# Interface edits in a minibinder against mycothiol acetyltransferase

The target is the N-acetyltransferase domain of mycothiol acetyltransferase from *Cellulomonas flavigena*.

Target sequence: TSMRGALPPAVADDVRALHLTTVRHDGVPPLSEQPLLWLSDQEAPVVHVLAWHAVTGGAQELVGYAQVDVGSSTTARAELVVAPGHRRRGTGRSLLAHAAQEAASIPGRRLHVWAHGDLPAARATAAATGLVVVRELWRMAVDVT

Starting binder sequence: MPLDDAEAERIREAGVRVLRERARRTGLKREYLEIVRDDDRPPPRFRFTSQPPGTDILYELPD

A model of the two together, with the target as the first chain:
Amino acid sequence: TSMRGALPPAVADDVRALHLTTVRHDGVPPLSEQPLLWLSDQEAPVVHVLAWHAVTGGAQELVGYAQVDVGSSTTARAELVVAPGHRRRGTGRSLLAHAAQEAASIPGRRLHVWAHGDLPAARATAAATGLVVVRELWRMAVDVT
Amino acid sequence: MPLDDAEAERIREAGVRVLRERARRTGLKREYLEIVRDDDRPPPRFRFTSQPPGTDILYELPD
């Protein structure tokens, strides 16, 4: 599913939990600070894409999330997270497909996707979906004393 | 595409030199350096950052 505006508080909490679980598992935050702040921001120019998985007893578990910044008319920018236990079930591909649909709502608008940490799962998804690298960032601490 | 080690090291050394000169003037003890490689602008370059160490890759979905 997808929606605009501030997420309902319980859903925003589910996204934060998914994010934190993923940090614990990977050692790298899958979402930057701004997308996390924008979960509850009514005015942010973003589309929230949610991937739910039915669990025993009829409840739903959030297993994927993408935030697509559609504020630019030339480039939509997305960040996404998939629960570690669901990474080989097409959730990442589905999130990317929805993000691409949102980008294409303006003809010619490109989709850019950040992958934090250069993780093997992200590289595998990129290869499977035909994503191409356009920027690499490598940050280091320098002791200057 | 991973950053080329030899080119990254050359650029890192240049950035460290600039940071050390800046630190002598300001008294700062620790700085962060970011190396940026763009697919369409092939020599990588450096810039200063407040972001913690790490690697980030920006992908584009081709048309």

All structures and effects on binding come from a structure prediction model, so they are presumably sensible estimates but are not measurements.

## The start of the binder's third strand

Design 1 makes the edit G54→Y and is expected to be a weaker binder than the starting design, which remains the incumbent. G54 opens the third strand with a backbone hydrogen bond to target R139. Tyrosine loses this bond and reaches target V28, P29 and H116, while binder T49 and P52 also let go of R139. The ring may be too bulky to fit without displacing the backbone.

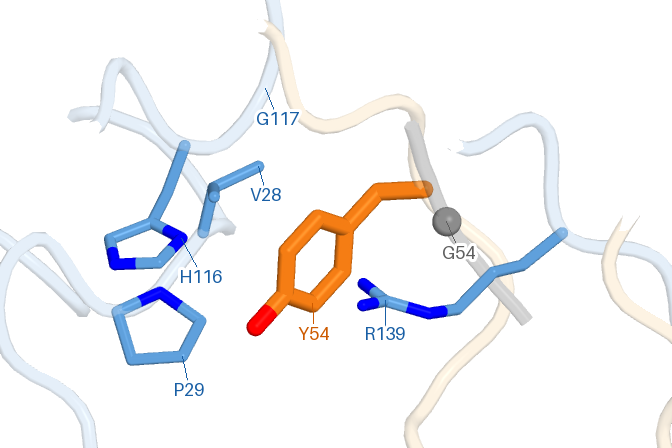
G54→Y near target V28, P29, H116 and R139, with the old side chain in gray, the new one in orange and target residues in blue. Throughout, dashed lines are the polar contacts of just the one model drawn; only those that persist from model to model count as bonds in the text.

Design 2, G54→M, is also predicted to bind more weakly. Methionine keeps the backbone bond to target R139 and touches target V28, P29, H116 and G117. Loss of that bond therefore cannot explain both results, and a likelier shared cause is a long side chain pushing toward V28, P29 and H116.

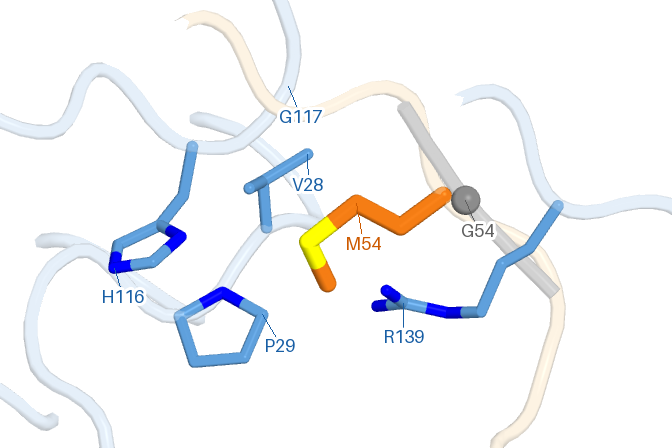
G54→M with target V28, P29, H116, G117 and R139.

## The binder's helix and first strand

With R37→I, design 3 is expected to be a stronger binder and becomes the incumbent. This first-strand position keeps its backbone bond to target E136, but its side-chain contact shifts from E136 to target W138. Binder I11 and R12, on the helix, now meet W138 too. A compact, branched hydrophobic residue suits a strand and plausibly helps both elements close around the tryptophan ring.

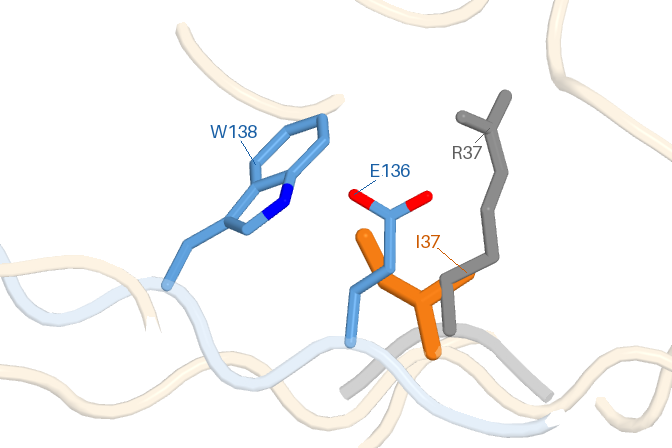
R37→I beside target E136 and W138.

Design 4 combines I11→M + Y32→F, and predicted binding weakens. Methionine does not hold the contact that I11 makes with target W138, and binder L3 and R12 also leave that ring. On the first strand, phenylalanine retains tyrosine's contact with target A141 but not with M140. Either loss of packing could be responsible.

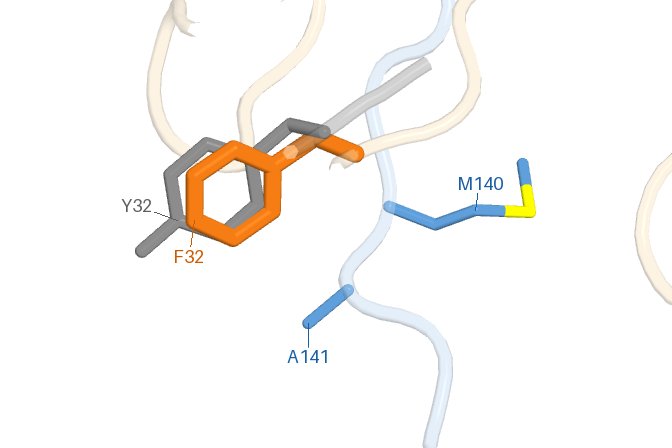
Y32→F beside target M140 and A141.

Design 5 carries the helix edits R12→L + R20→K and is expected to bind less strongly than the incumbent. Leucine rests against target W138 as arginine does, whereas lysine gives up the contact of R20 with target V142. The contacts do not establish which edit is costly.

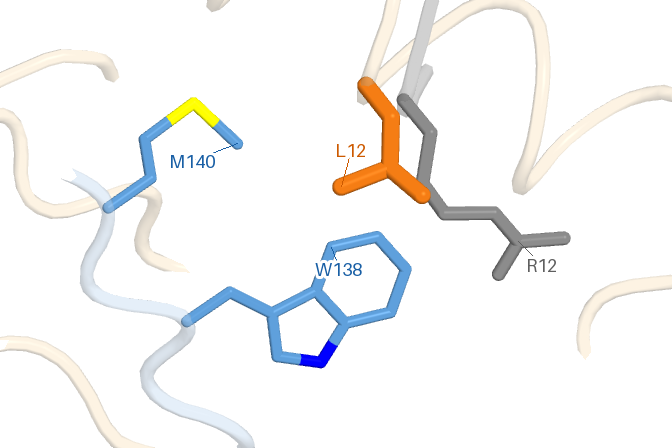
R12→L with target W138 and M140.

Design 6, E31→V + I37→R, is expected to be a much weaker binder. V31 gains a backbone bond to target V142, where E31 has no stable contact. The restored arginine, however, leaves target W138, as do binder I11 and R12. This mirrors design 3 and supports the value of I37, although valine may add to the size of the drop.

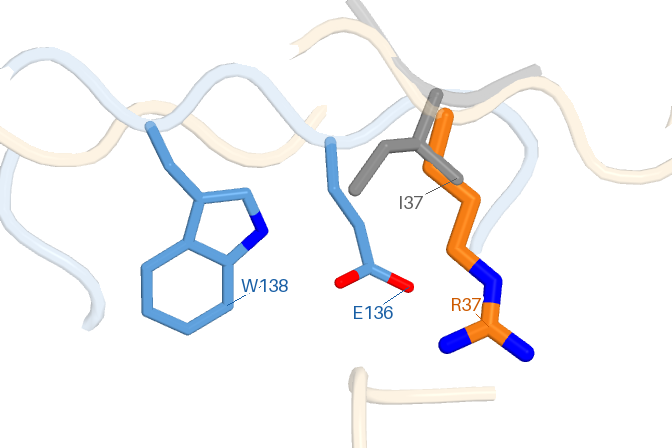
I37→R beside target E136 and W138.

## The binder's strands and their surroundings

For design 7, R45→W + D56→G, predicted binding is far weaker. The model cannot place this binder reliably, so its new contacts are unknown. In the incumbent, second-strand R45 lies near the like charge of target R135. Third-strand D56 forms a salt bridge with target R139, hydrogen bonds to target H116 and G117, and lies against target W114 and L137. Glycine removes that side chain and loosens the backbone, a plausible cause, but the tryptophan's effect cannot be separated out.

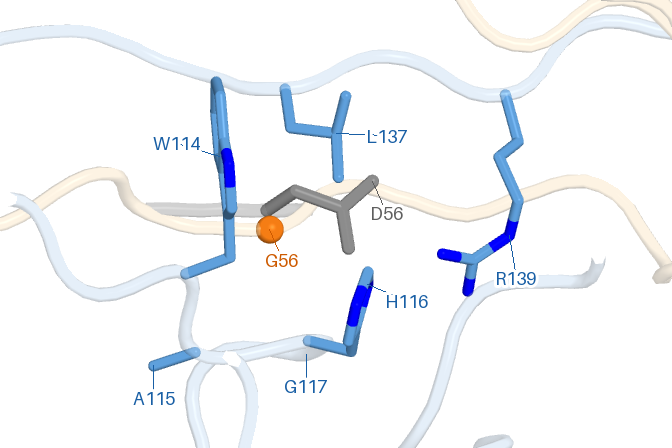
The site of D56→G among target W114, H116, G117, L137 and R139.

The single edit I35→L gives design 8, which is expected to bind much more weakly. I35, in the first strand, lies against target W138 and M140. Leucine keeps the backbone bond to W138 but loses both side-chain contacts, and binder L3, I11 and R12 also part from W138. Since the two residues are isomers, shape appears to matter here, probably the branch next to the backbone.

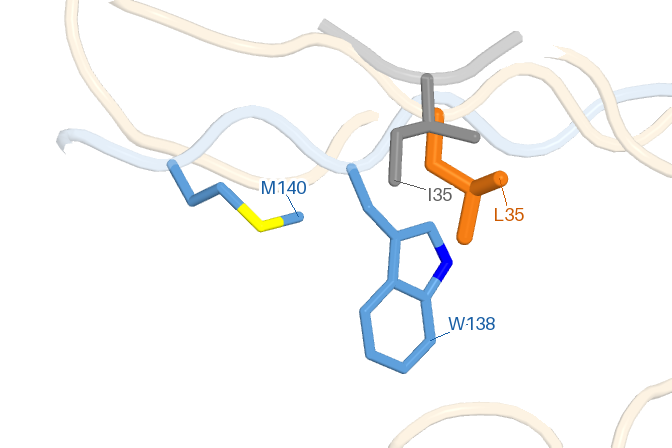
I35→L with target W138 and M140.

Design 9 pairs D38→E + T55→I and is modelled as a weaker binder. Glutamate preserves the first strand's salt bridge to target R135. On the third strand, isoleucine keeps threonine's contacts with target G117 and D118 and adds W138, while neighbouring binder D56 loses its hydrogen bond to G117. Extra contact with W138 is apparently not enough in itself.

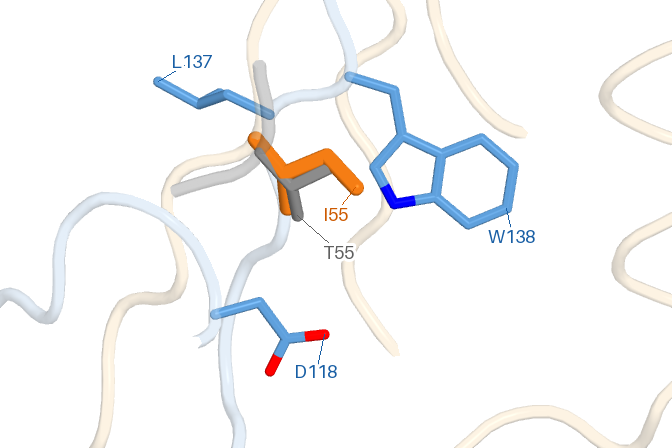
T55→I near target D118, L137 and W138.

In design 10, G54→V + L61→V, expected binding is about unchanged, and the incumbent stays. V61, near the binder's C terminus, reproduces leucine's contacts with target L111 and L131. V54 keeps the backbone bond to target R139 and leans against that residue, although binder D56 loses its salt bridge to it. Unlike tyrosine and methionine, valine does not reach target V28 or P29, which may explain why it seems tolerated.

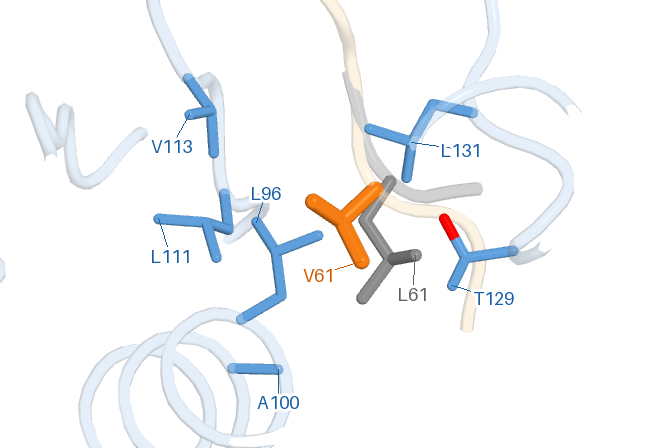
L61→V among target L96, A100, L111, V113, T129 and L131.

Design 11, L19→I + T55→M, is expected to be a weaker binder. On the helix, L19 spans target M140, A141 and V142, whereas isoleucine reaches only V142. M55 adds contact with target W138, and binder D56 again loses its bond to target G117. Both designs that enlarge T55 share this pattern, but each carries another edit, so a preference for threonine is tentative.

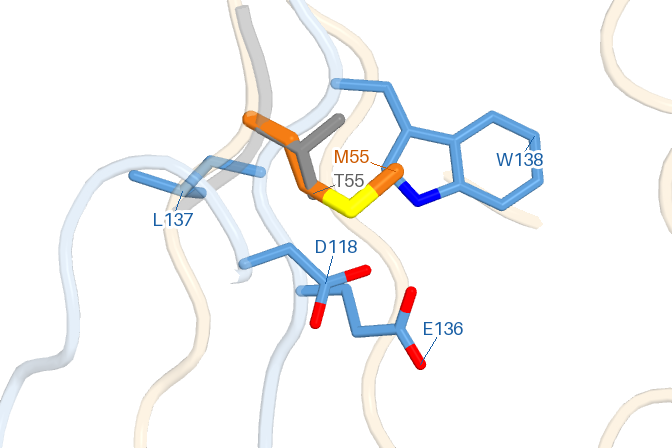
T55→M near target D118, E136, L137 and W138.

Design 12 introduces Q51→S, which leaves predicted binding essentially level and is not kept. In the loop before the third strand, glutamine and serine both only graze target R139. Binder D56 loses its bond to target G117 here too, so that loss alone is unlikely to explain designs 9 and 11.

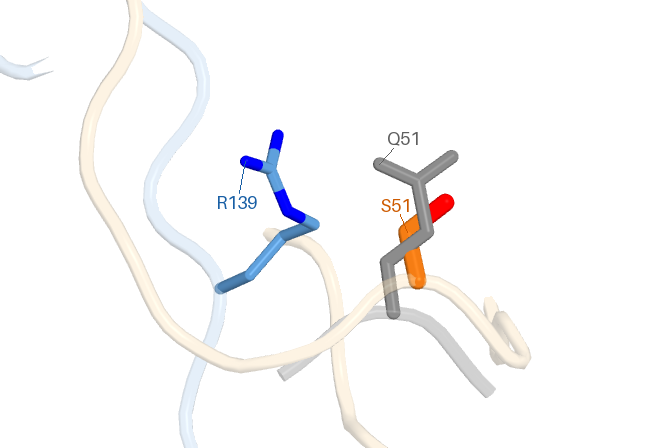
Q51→S beside target R139.

## The face along target V133 to V144

Design 13, A8→R + D39→Y, is expected to be a stronger binder, and both edits join I37 in the incumbent. A8, on the helix, scarcely reaches target W138, whereas arginine lies against the ring and forms a salt bridge with target E136. Just past the first strand, tyrosine keeps aspartate's backbone bond and packing with target V134, extends over target V133 and E136, and hydrogen bonds to E136. Adding a positive charge and removing a negative one should both suit this acidic residue, though their shares are unresolved.

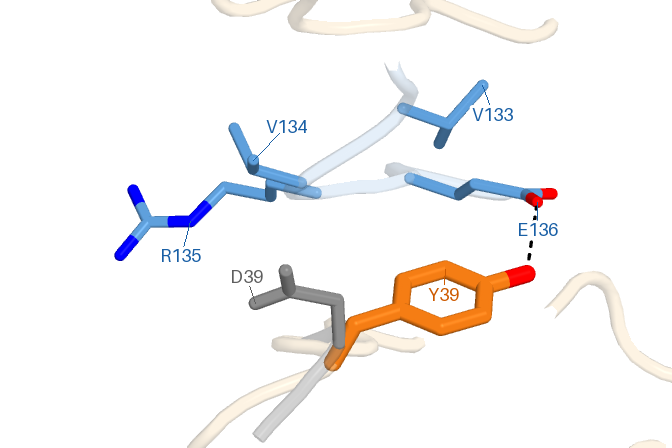
D39→Y with target V133, V134, R135 and E136.

With L19→M + E31→A, design 14 is predicted to bind more strongly and becomes the incumbent. L19 in design 13 touches only target V142, while the longer, flexible methionine also covers M140 and A141. Alanine keeps the backbone bond to V142 and drops glutamate's contact with target V144. Nearby, binder K29 gains a backbone bond to V144, and binder R30 a salt bridge to target D143. Together the edits seem to seat this end of the strand more closely.

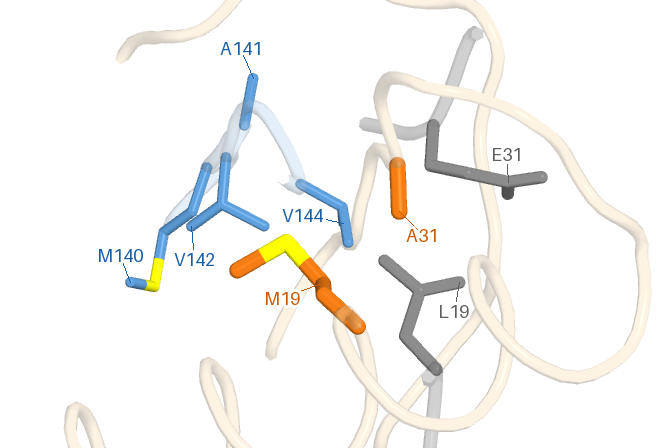
L19→M + E31→A along target M140, A141, V142 and V144.

Design 15, K29→R + I35→V, is expected to bind about as well as the incumbent and is not carried forward. Loop position 29 bonds to target V144 through its backbone with either side chain. V35 loses target M140 but, unlike leucine, stays against target W138. This fits the idea that position 35 needs branching next to the backbone.

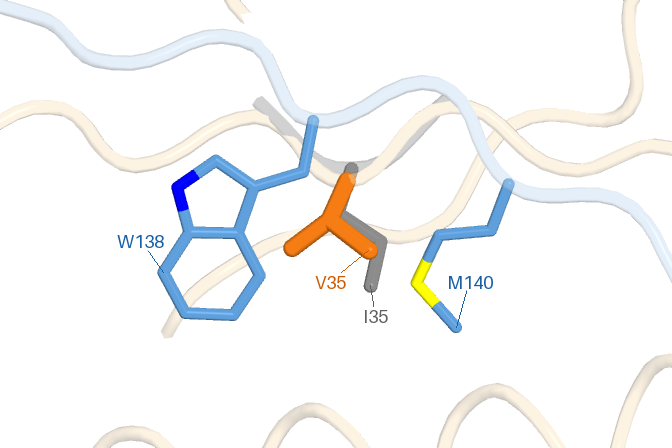
I35→V with target W138 and M140.

The edit in design 16 is R20→L, and with no appreciable change in predicted binding, the incumbent stands. Arginine only brushes target V142 and V144 from the helix, while leucine settles against V142. This peripheral contact appears to add little.

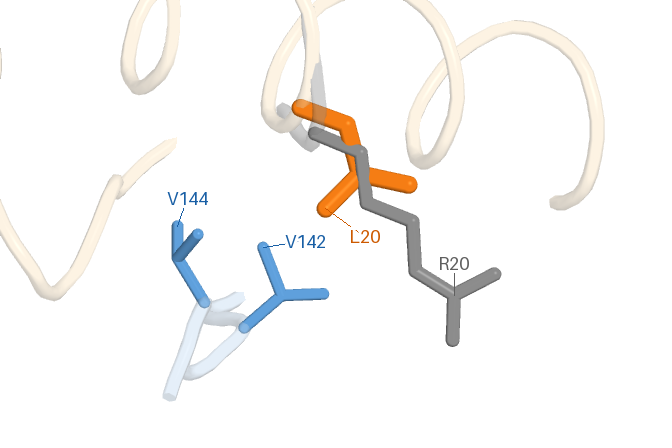
R20→L near target V142 and V144.

Design 17, R8→A + I37→A, is expected to be a far weaker binder. A8 still touches target W138 but cannot form the salt bridge to target E136. A37 retains its backbone bond to E136 while losing side-chain contact with E136 and W138. Both edits strip the same patch, suggesting that strand pairing needs side-chain support here.

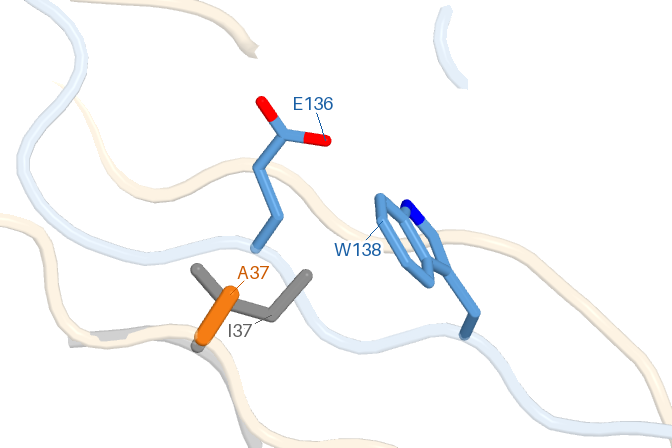
I37→A beside target E136 and W138.

## The interface as a whole

The best design overall is design 14, which carries A8→R + L19→M + E31→A + R37→I + D39→Y. It is expected to be a much stronger binder than the starting design, and its interface is modelled with confidence.

Final binder sequence: MPLDDAERERIREAGVRVMRERARRTGLKRAYLEIVIDYDRPPPRFRFTSQPPGTDILYELPD

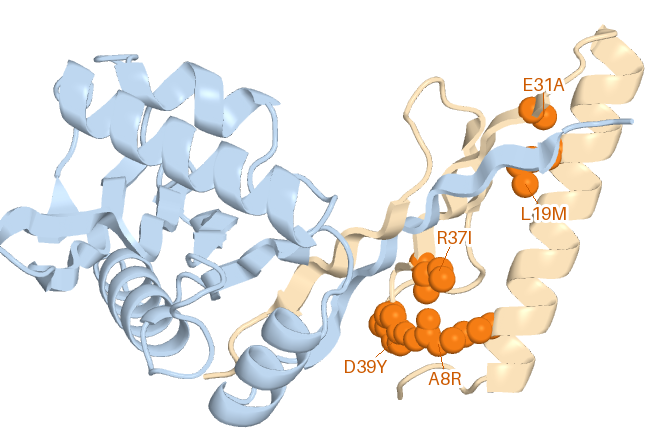
The final complex, with the target in pale blue, the binder in pale orange and side chains that differ from the start as orange spheres.

The predictions favor a binder that pairs its strands with the target's backbone. The first strand follows target E136 to V142, and the third runs between the target segments L111 to G117 and V132 to R139. Binder E34, D38, D56 and E60 complement target arginines, and binder I57, L58 and Y59 supply hydrophobic packing, though none of these is tested alone.

The clearest preferences surround target E136 and W138. The predictions favor isoleucine at binder position 37 and isoleucine, or apparently valine, at 35. They also favor a long positive side chain at 8 together with a hydrogen-bonding aromatic at 39. Toward target V142, they favor flexible methionine at binder position 19 paired with small alanine at 31.

The predictions argue against leucine at binder position 35, arginine at 37, and tyrosine or methionine at 54. On the less direct evidence of paired edits, they also discourage removing the D56 side chain, enlarging T55, and trimming R8 and I37 to alanine.